# Varying an antibody Fv against a DUF2787 domain-containing protein

The binder, an antibody Fv, covered a largely hydrophobic helix of a DUF2787 domain-containing protein from Gammaproteobacteria, along with the loop after that helix and the neighbouring strands. All structures and binding effects described here were computed from models, and none was measured.

Target sequence: MSLRLCRRSFNFRDPKYTADDGGYHPVEIRLEKDGEYWRFCYITDFCYVGSGYCAELAKDLDFDFDAGVFQNLFGTYPIEQGIEMYQIWEQNFVYYVMIAKVFDISFSVEE

Starting binder: VH: QVQLVQSGAEVKKPGSSVKVSCKASGGTSKLYYIHWVRQAPGQGLEWMGIIMSIVGLIYYNQRFKGRVTITADESTSTAYMELSSLRSEDTAVYYCARDPVKRGDSAALPVWGQGTLVTVSS VL: DIVMTQTPLSLSVTPGQPASISCRSSQSLLSSNGKNKLHWYLQKPGQSPQLLIYEGSNRASGVPDRFSGSGSGTDFTLKISRVEAEDVGVYYCMQERQLPLTFGQGTKLEIK

Computed backbone of the complex, before any changes:
């Protein structure tokens, strides 16, 4: 029974974000249950690439804690090389989520 | 109308810890965003940190680095603040405050708990 | 940290007369969405703080219209058009433009 609700994903979306007007990048956080605690699987920040009809949402920054890698638009690196960027990103994200409340937040659970 | 009801006053010795509770009741019992603020006797207000209970995100004022722990239990609609390694200057009234959930709303803190006096004495 | 400076620190007012309290921040509190992230609170003797004004100029629910807020950026003012006995207490401004959140040092209002 508990195995059926062992993962959660949180999606943070600015409804005003578009390729043309900009805005706050969508974020996805995946958690997995580990005993009595939840651990991070990944944190992904997305951005539009292209413009107009050709614009599509792509991964901008990806911190994959399960694989131990950090990914950006230029490549994939050991996650240790992304620590400084993560700290800067995290400071901004925390303010936007908790104080400025710029996101609509939704979540889903997986088995 | 939501109300925040805090645990009772405590007297503590230097070097010990205190854990203050803050229960949401009335209207909606959800915690949403809970801030902690303290006020030393005759002094102003000092912001300690915030928890977003549904996601479990926490931010601590760095002035309390390593000494404060903020938690929440949604099943009981209760937030907690624990302050460790207590000193006499930690004597204060500790408040919890709930901020609105609506996207784009400012953290204006419209709802406050009644406060919890923590006295740290030798 | 954003420093919030209130003046005066103490104010003694005859009932029915106006009062004015200033709050100045070390950095602009105007956000990109055009809102001033500055709020005013009253702490009556022996009570918790209560929200009076949010976003610089908006009255909170249940707050009498004799209270008004004005200003933008770094300079904000709280005005009470006619002070009443129930207005006694300490007034605080607070900024939420930047973490950590910070308060002014407070203005004590007393009745003459």
């Amino acid at each position: 029974m508990s195995l059926r609700l062992c993962r959660r994903s949180f999606n943070f979306r600015d409804p005003k974000y578009t390729a043309d007007d900009g805005g706050y990048h969508p974020v996805e956080i995946r958690l997995e249950k580990d005993g009595e605690y939840w651990r991070f699987c990944y944190i992904t920040d997305f951005c539009y690439v292209g413009s107009g009809y050709c614009a599509e949402l792509a991964k901008d920054l990806d911190f994959d804690f399960d694989a131990g890698v950090f990914q950006n638009l230029f490549g994939t690196y050991p996650i240790e090389q992304g620590i400084e960027m993560y700290q800067i990103w995290e400071q901004n994200f925390v303010y936007y989520v908790m104080i400025a409340k710029v996101f609509d937040i939704s979540f889903s659970v997986e088995e | 109308q939501v109300q925040l009801v805090q645990s009772g006053a405590e007297v503590k010795k230097p070097g010990s810890s205190v854990k203050v509770s803050c229960k949401a009741s009335g209207g909606t019992s959800k915690l949403y965003y809970i801030h902690w603020v303290r006020q030393a006797p005759g002094q102003g207000l000092e912001w300690m940190g915030i928890i977003m209970s549904i996601v479990g995100l926490i931010y601590y004022n760095q002035r309390f680095k390593g000494r404060v722990t903020i938690t929440a239990d949604e099943s009981t609609s209760t937030a907690y603040m624990e302050l460790s390694s207590l000193r006499s200057e930690d004597t204060a009234v500790y408040y919890c405050a709930r901020d609105p959930v609506k996207r784009g709303d400012s953290a204006a803190l419209p709802v406050w708990g009644q406060g919890t006096l923590v006295t740290v004495s030798s | 940290d954003i420093v919030m400076t209130q003046t005066p620190l103490s104010l003694s007012v005859t009932p029915g007369q106006p009062a004015s309290i200033s709050c100045r921040s070390s950095q602009s509190l105007l956000s990109s969405n055009g809102k001033n992230k500055l709020h005013w609170y009253l702490q009556k003797p022996g009570q918790s703080p209560q929200l009076l004004i949010y976003e610089g100029s908006n009255r909170a629910s249940g707050v009498p219209d004799r209270f008004s807020g004005s200003g933008s950026g770094t300079d904000f003012t709280l005005k009470i058009s006619r002070v009443e006995a129930e207005d006694v207490g300490v007034y605080y401004c607070m900024q939420e433009r930047q973490l950590p959140l910070t308060f002014g040092q407070g203005t004590k209002l007393e009745i003459k």

Residues are numbered sequentially along each chain, not by an antibody scheme, and binder residues are marked VH or VL. At the start, CDR-H1 and CDR-H2 gathered around target M98, CDR-L3 lay against target V94, Y95 and I99, and CDR-H3 made polar contacts with target K101 and D104. Each variant was built on the best design so far, called the baseline, and compared with it.

1. VH D99V/VL R97M, compared with the baseline, was predicted to reduce affinity for the target. VH D99 in CDR-H3 had formed a salt bridge with target K101, and the backbone of VL R97 in CDR-L3 had hydrogen-bonded to target Y95. Both changes replaced a charge with a hydrophobic group. The variant could not be placed reliably on the target, and neither change could be blamed individually. Both were dropped.

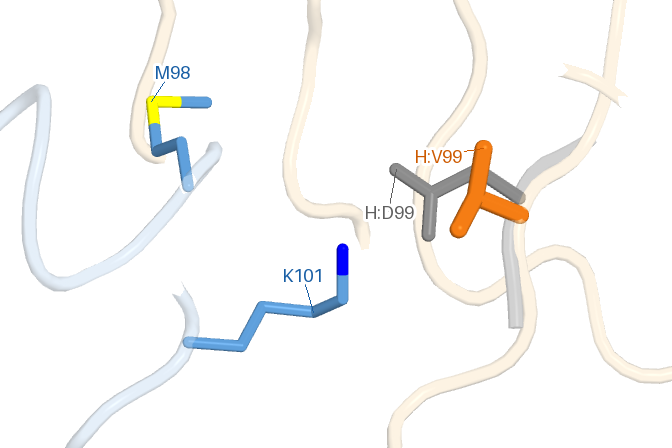
VH D99V is shown near target M98 and K101, with the old side chain gray, the new one orange and target residues blue. The close-ups each come from a single predicted structure, whose polar contacts are dashed; the text goes by what most predictions agree on, which may be fewer bonds.

2. In the VH Y59W variant, the binder's modelled hold on the target was essentially unchanged. Tyrosine and tryptophan at this CDR-H2 position both rested against target V94. Either ring can cover a small hydrophobic side chain, so the larger one apparently added little. Tyrosine stayed.

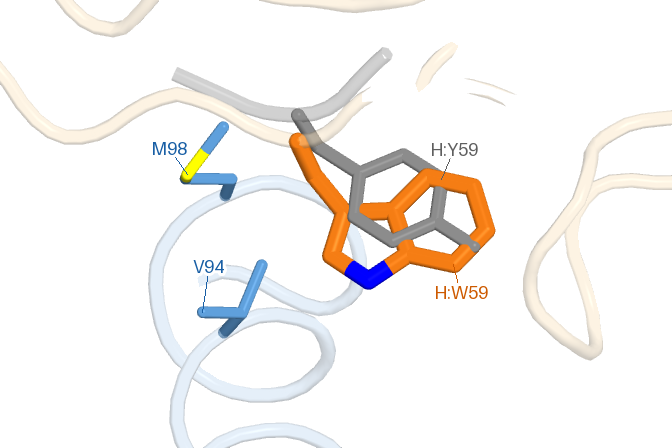
VH Y59W is shown beside target V94 and M98.

3. VH D105W greatly weakened predicted binding. The aspartate, in CDR-H3, had hydrogen-bonded through its backbone to target K101, whereas the tryptophan variant gave no trustworthy arrangement of the complex. A bulky ring may have been hard to accommodate where the loop ran close to the target. The change was discarded.

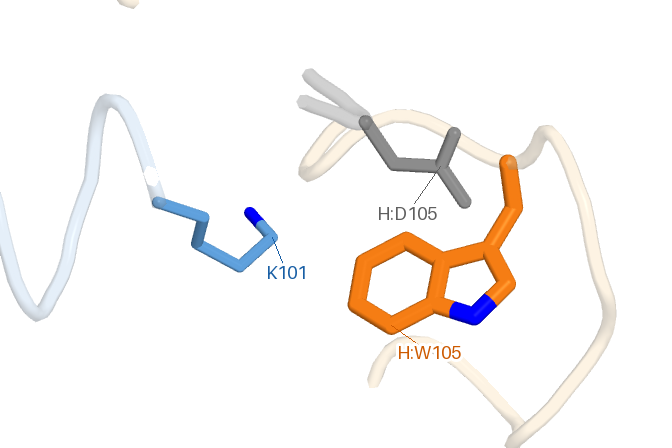
VH D105W is shown near target K101, with the variant laid onto the earlier design's pose.

4. In silico, VH L57Y/VL R97W lowered affinity sharply. VH L57 in CDR-H2 had leaned on target M98, and the VL R97 backbone had bonded to target Y95. The aromatic replacements might have crowded the helix, but the variant's position was too uncertain to confirm this or to separate their effects. Neither was kept.

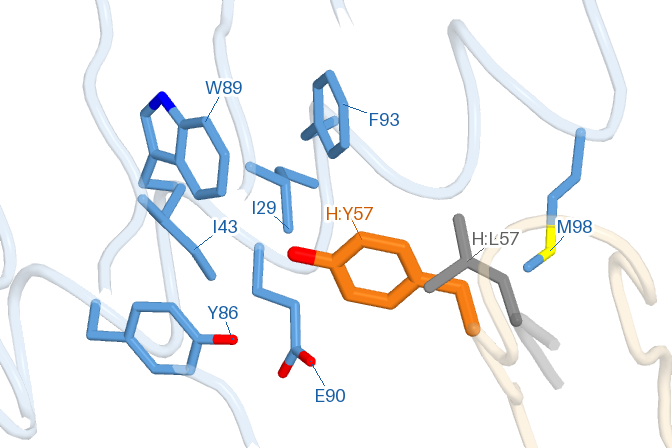
VH L57Y is shown with target residues including W89, F93 and M98.

5. In this binder, VH G56V boosted computed binding. The CDR-H2 glycine had made no consistent contact, while valine just reached target W38. A little added hydrophobic contact, or a less flexible loop, may have outweighed two losses: the hydrogen bond from VH R103 to the target V102 backbone, and the packing of VL L101 against target I99. VH G56V entered the baseline.

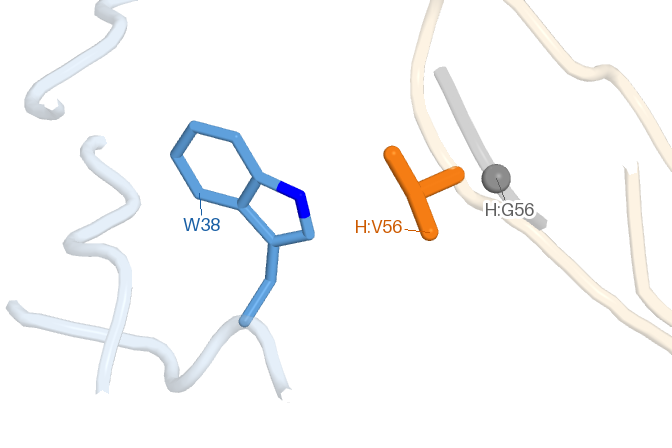
VH G56V is shown beside target W38.

6. VH K102R was predicted to reduce affinity relative to the baseline. Both positively charged side chains only grazed target K101 from CDR-H3. Elsewhere, VH R103 stopped packing against target D104, although the contacts lost in the previous variant returned and VH Y33 bonded to the target V97 backbone. These mixed shifts did not explain the decline. Lysine was retained.

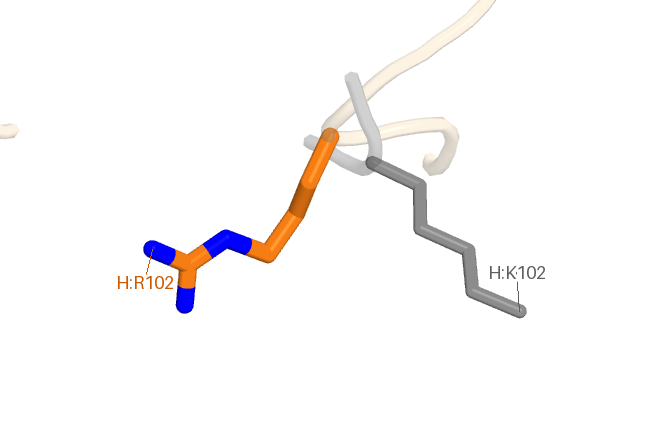
VH K102R is shown with no target residue near enough to draw.

7. With VH Y33V, the binder's modelled hold on the target was far stronger. The CDR-H1 tyrosine had contacted target M98 and K101, and valine kept only the former. Meanwhile VH I54 gained a backbone hydrogen bond to target R8 and packing against target F10, and VH V55 met target I29. Removing the ring plausibly let CDR-H2 settle onto the strands, showing how a smaller residue can help through its neighbours. VH D105 lost its backbone bond to target K101 and VL L99 its packing against target I99, but the change was carried forward.

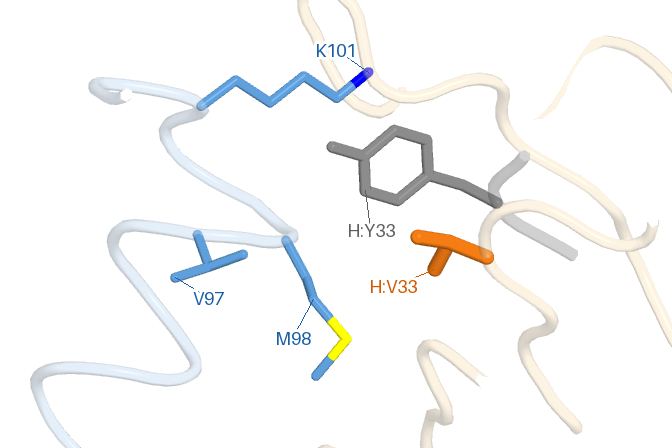
VH Y33V is shown with target V97, M98 and K101.

8. VH M52I severely weakened predicted binding. Methionine in CDR-H2 had spanned target M98 and I105, while isoleucine reached only target M98. VH V55 also lost target I29, and VH L57 lost target V97 and M98, though VL L99 regained target I99. Both side chains are hydrophobic, so shape probably mattered: isoleucine is shorter and branches next to the backbone. Methionine stayed.

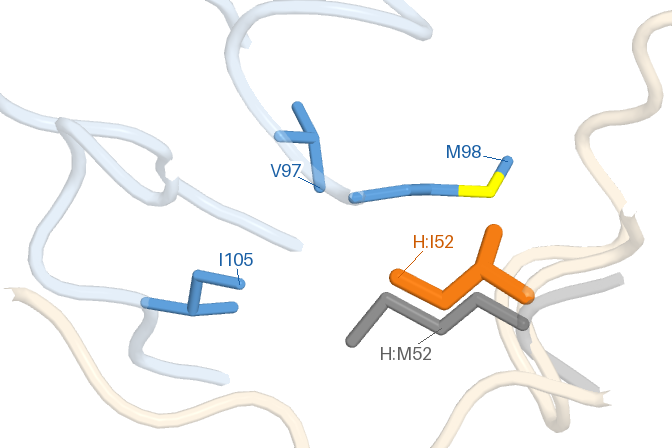
VH M52I is shown with target V97, M98 and I105.

9. In silico, VH S29D/VH S53P raised affinity for the target. Neither position, in CDR-H1 and CDR-H2 respectively, held a steady target contact before or after. However, VH L31 now lay against target I105 and F107. The benefit was probably indirect, perhaps through loop shape, since proline restricts the backbone, but it could not be assigned to either change. Both joined the baseline.

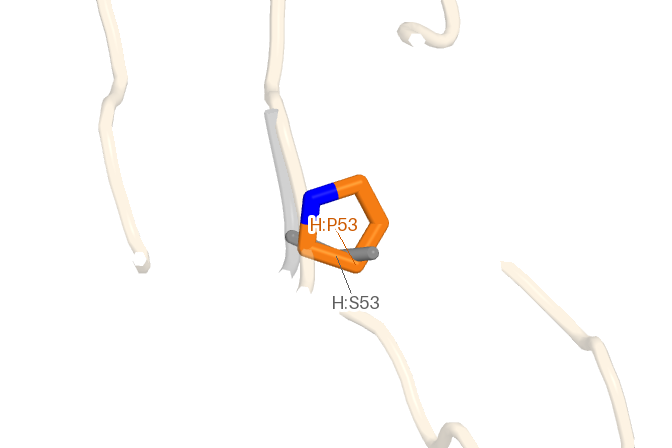
VH S53P is shown with no target residue within drawing range.

10. In this binder, VH K102L/VH S106R reduced computed binding steeply. In CDR-H3, leucine skimmed target K101 as lysine had, but arginine lacked the serine's backbone hydrogen bond to that residue. VH L31 parted from target I105 and F107, and VH V33 from target M98. New contacts evidently did not compensate: VH V56 met target L31, and the backbones of VH V101 and VL L99 bonded to target K101 and Q91, respectively. The two changes could not be judged separately, and both were dropped.

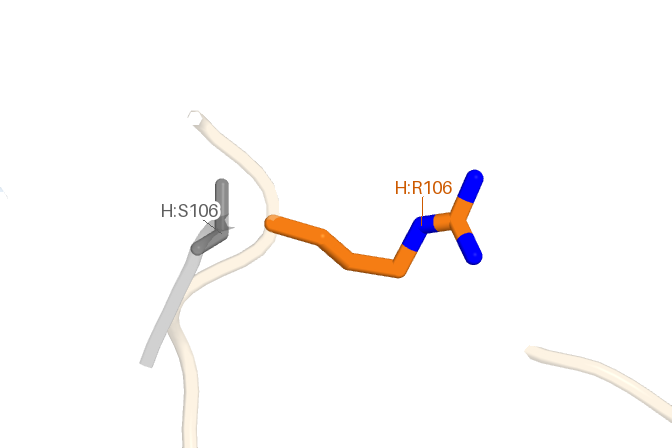
VH S106R is shown without target residues, none being close enough to draw.

11. VH D105E, compared with the baseline, was predicted to lower affinity. Aspartate by now only brushed target I99, A100 and K101. Glutamate made a backbone hydrogen bond to target K101, but VH L31 lost target I105 and F107, and VH I54 lost its bond to target R8. With charge conserved, the extra length may have shifted the binder away from the strands. The baseline stood.

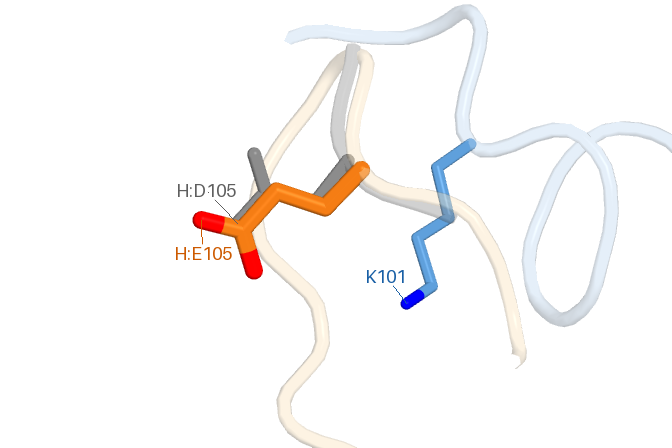
VH D105E is shown beside target K101.

12. In the VH D105Q variant, the modelled hold on the target was weaker. Glutamine likewise replaced light contact with a backbone bond to target K101, and VH V56 reached target L31. Yet VH L31 again left target I105 and F107, and VH V33 left target M98. Aromatic, acidic and neutral polar replacements had all fared worse here, suggesting that aspartate's small size mattered. It was retained.

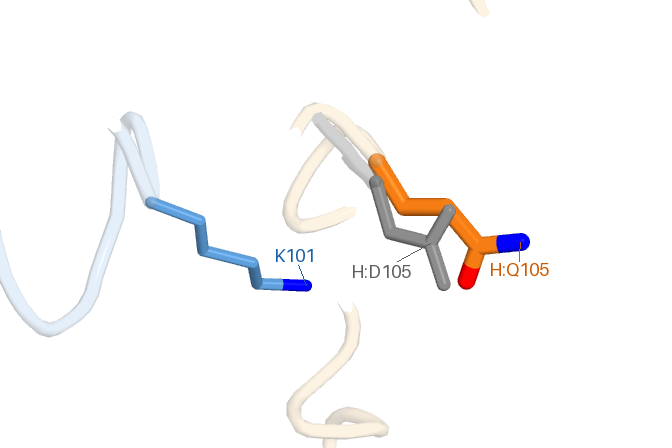
VH D105Q is shown beside target K101.

13. VH D99V improved predicted binding. The salt bridge to target K101 gave way to a glancing contact, while VH K30 gained packing against target F107. A salt bridge must repay the cost of stripping water from its charges, and this one may have contributed little. The same change had fared worse in variant 1, where either VL R97M or the earlier baseline could have made the difference. This time it was kept.

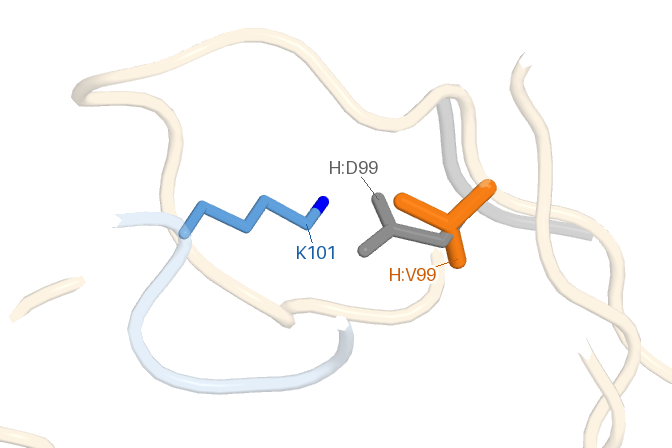
VH D99V is shown beside target K101.

14. In silico, VH V55L left affinity about the same. Valine in CDR-H2 had sat against target F10 and I29. Leucine kept both and added target F12, while VH I54 gained packing against target R8. The added contact brought no clear benefit, perhaps because valine already covered this hydrophobic patch adequately. Valine stayed.

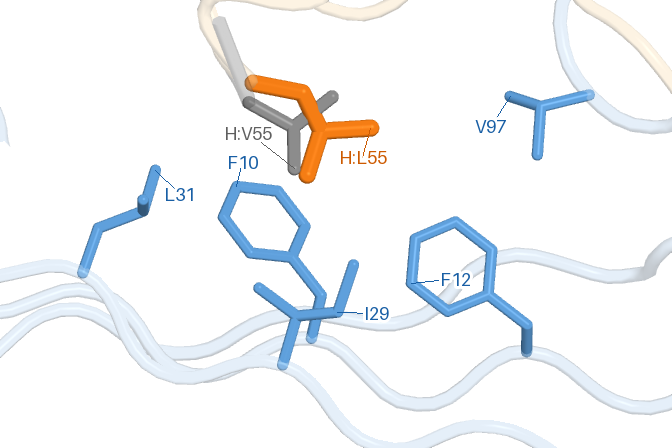
VH V55L is shown with target F10, F12, I29, L31 and V97.

The best design was variant 13, which carried VH S29D/Y33V/S53P/G56V/D99V with VL unchanged. It was predicted to bind far better than the start, and its interface was modelled with confidence.

Final binder: VH: QVQLVQSGAEVKKPGSSVKVSCKASGGTDKLYVIHWVRQAPGQGLEWMGIIMPIVVLIYYNQRFKGRVTITADESTSTAYMELSSLRSEDTAVYYCARVPVKRGDSAALPVWGQGTLVTVSS VL: DIVMTQTPLSLSVTPGQPASISCRSSQSLLSSNGKNKLHWYLQKPGQSPQLLIYEGSNRASGVPDRFSGSGSGTDFTLKISRVEAEDVGVYYCMQERQLPLTFGQGTKLEIK

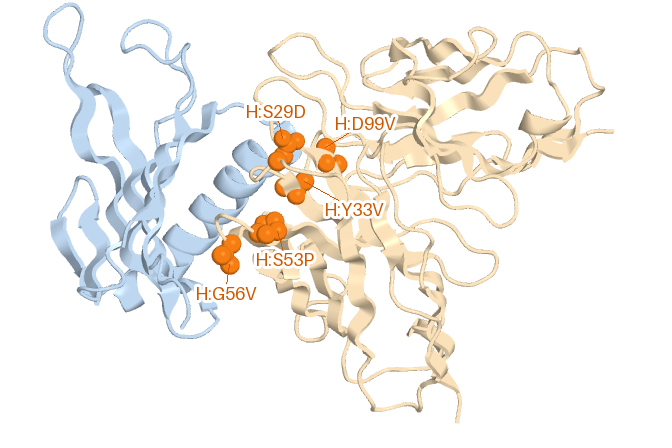
The whole final complex is shown with the target pale blue, the binder pale orange and side chains that differ from the start as orange spheres.

Against this target, the predictions favored hydrophobic coverage of the helix and strands together. Target M98 was surrounded by a compact valine at VH 33, a flexible methionine at VH 52, and aliphatic VH I50 and L57, while either tyrosine or tryptophan at VH 59 suited target V94. VL L99 and L101 covered target I99. On the strands, aliphatic VH L31, I54, V55 and V56 met a patch formed by target F10, I29, W38, I105 and F107.

At the polar edges, the favored design paired VH R103 with target D104 and VH E74 with target R8, and offered backbone hydrogen bonds from CDR-H3 to target K101 and from CDR-L3 to target Y95. It needed no salt bridge from VH 99. The predictions argued against tyrosine at VH 33, isoleucine at VH 52, arginine at VH 102 and side chains larger than aspartate at VH 105. VH L57Y, VH K102L, VH S106R and the replacements of VL R97 were disfavored only within pairs, so their individual effects remained unknown.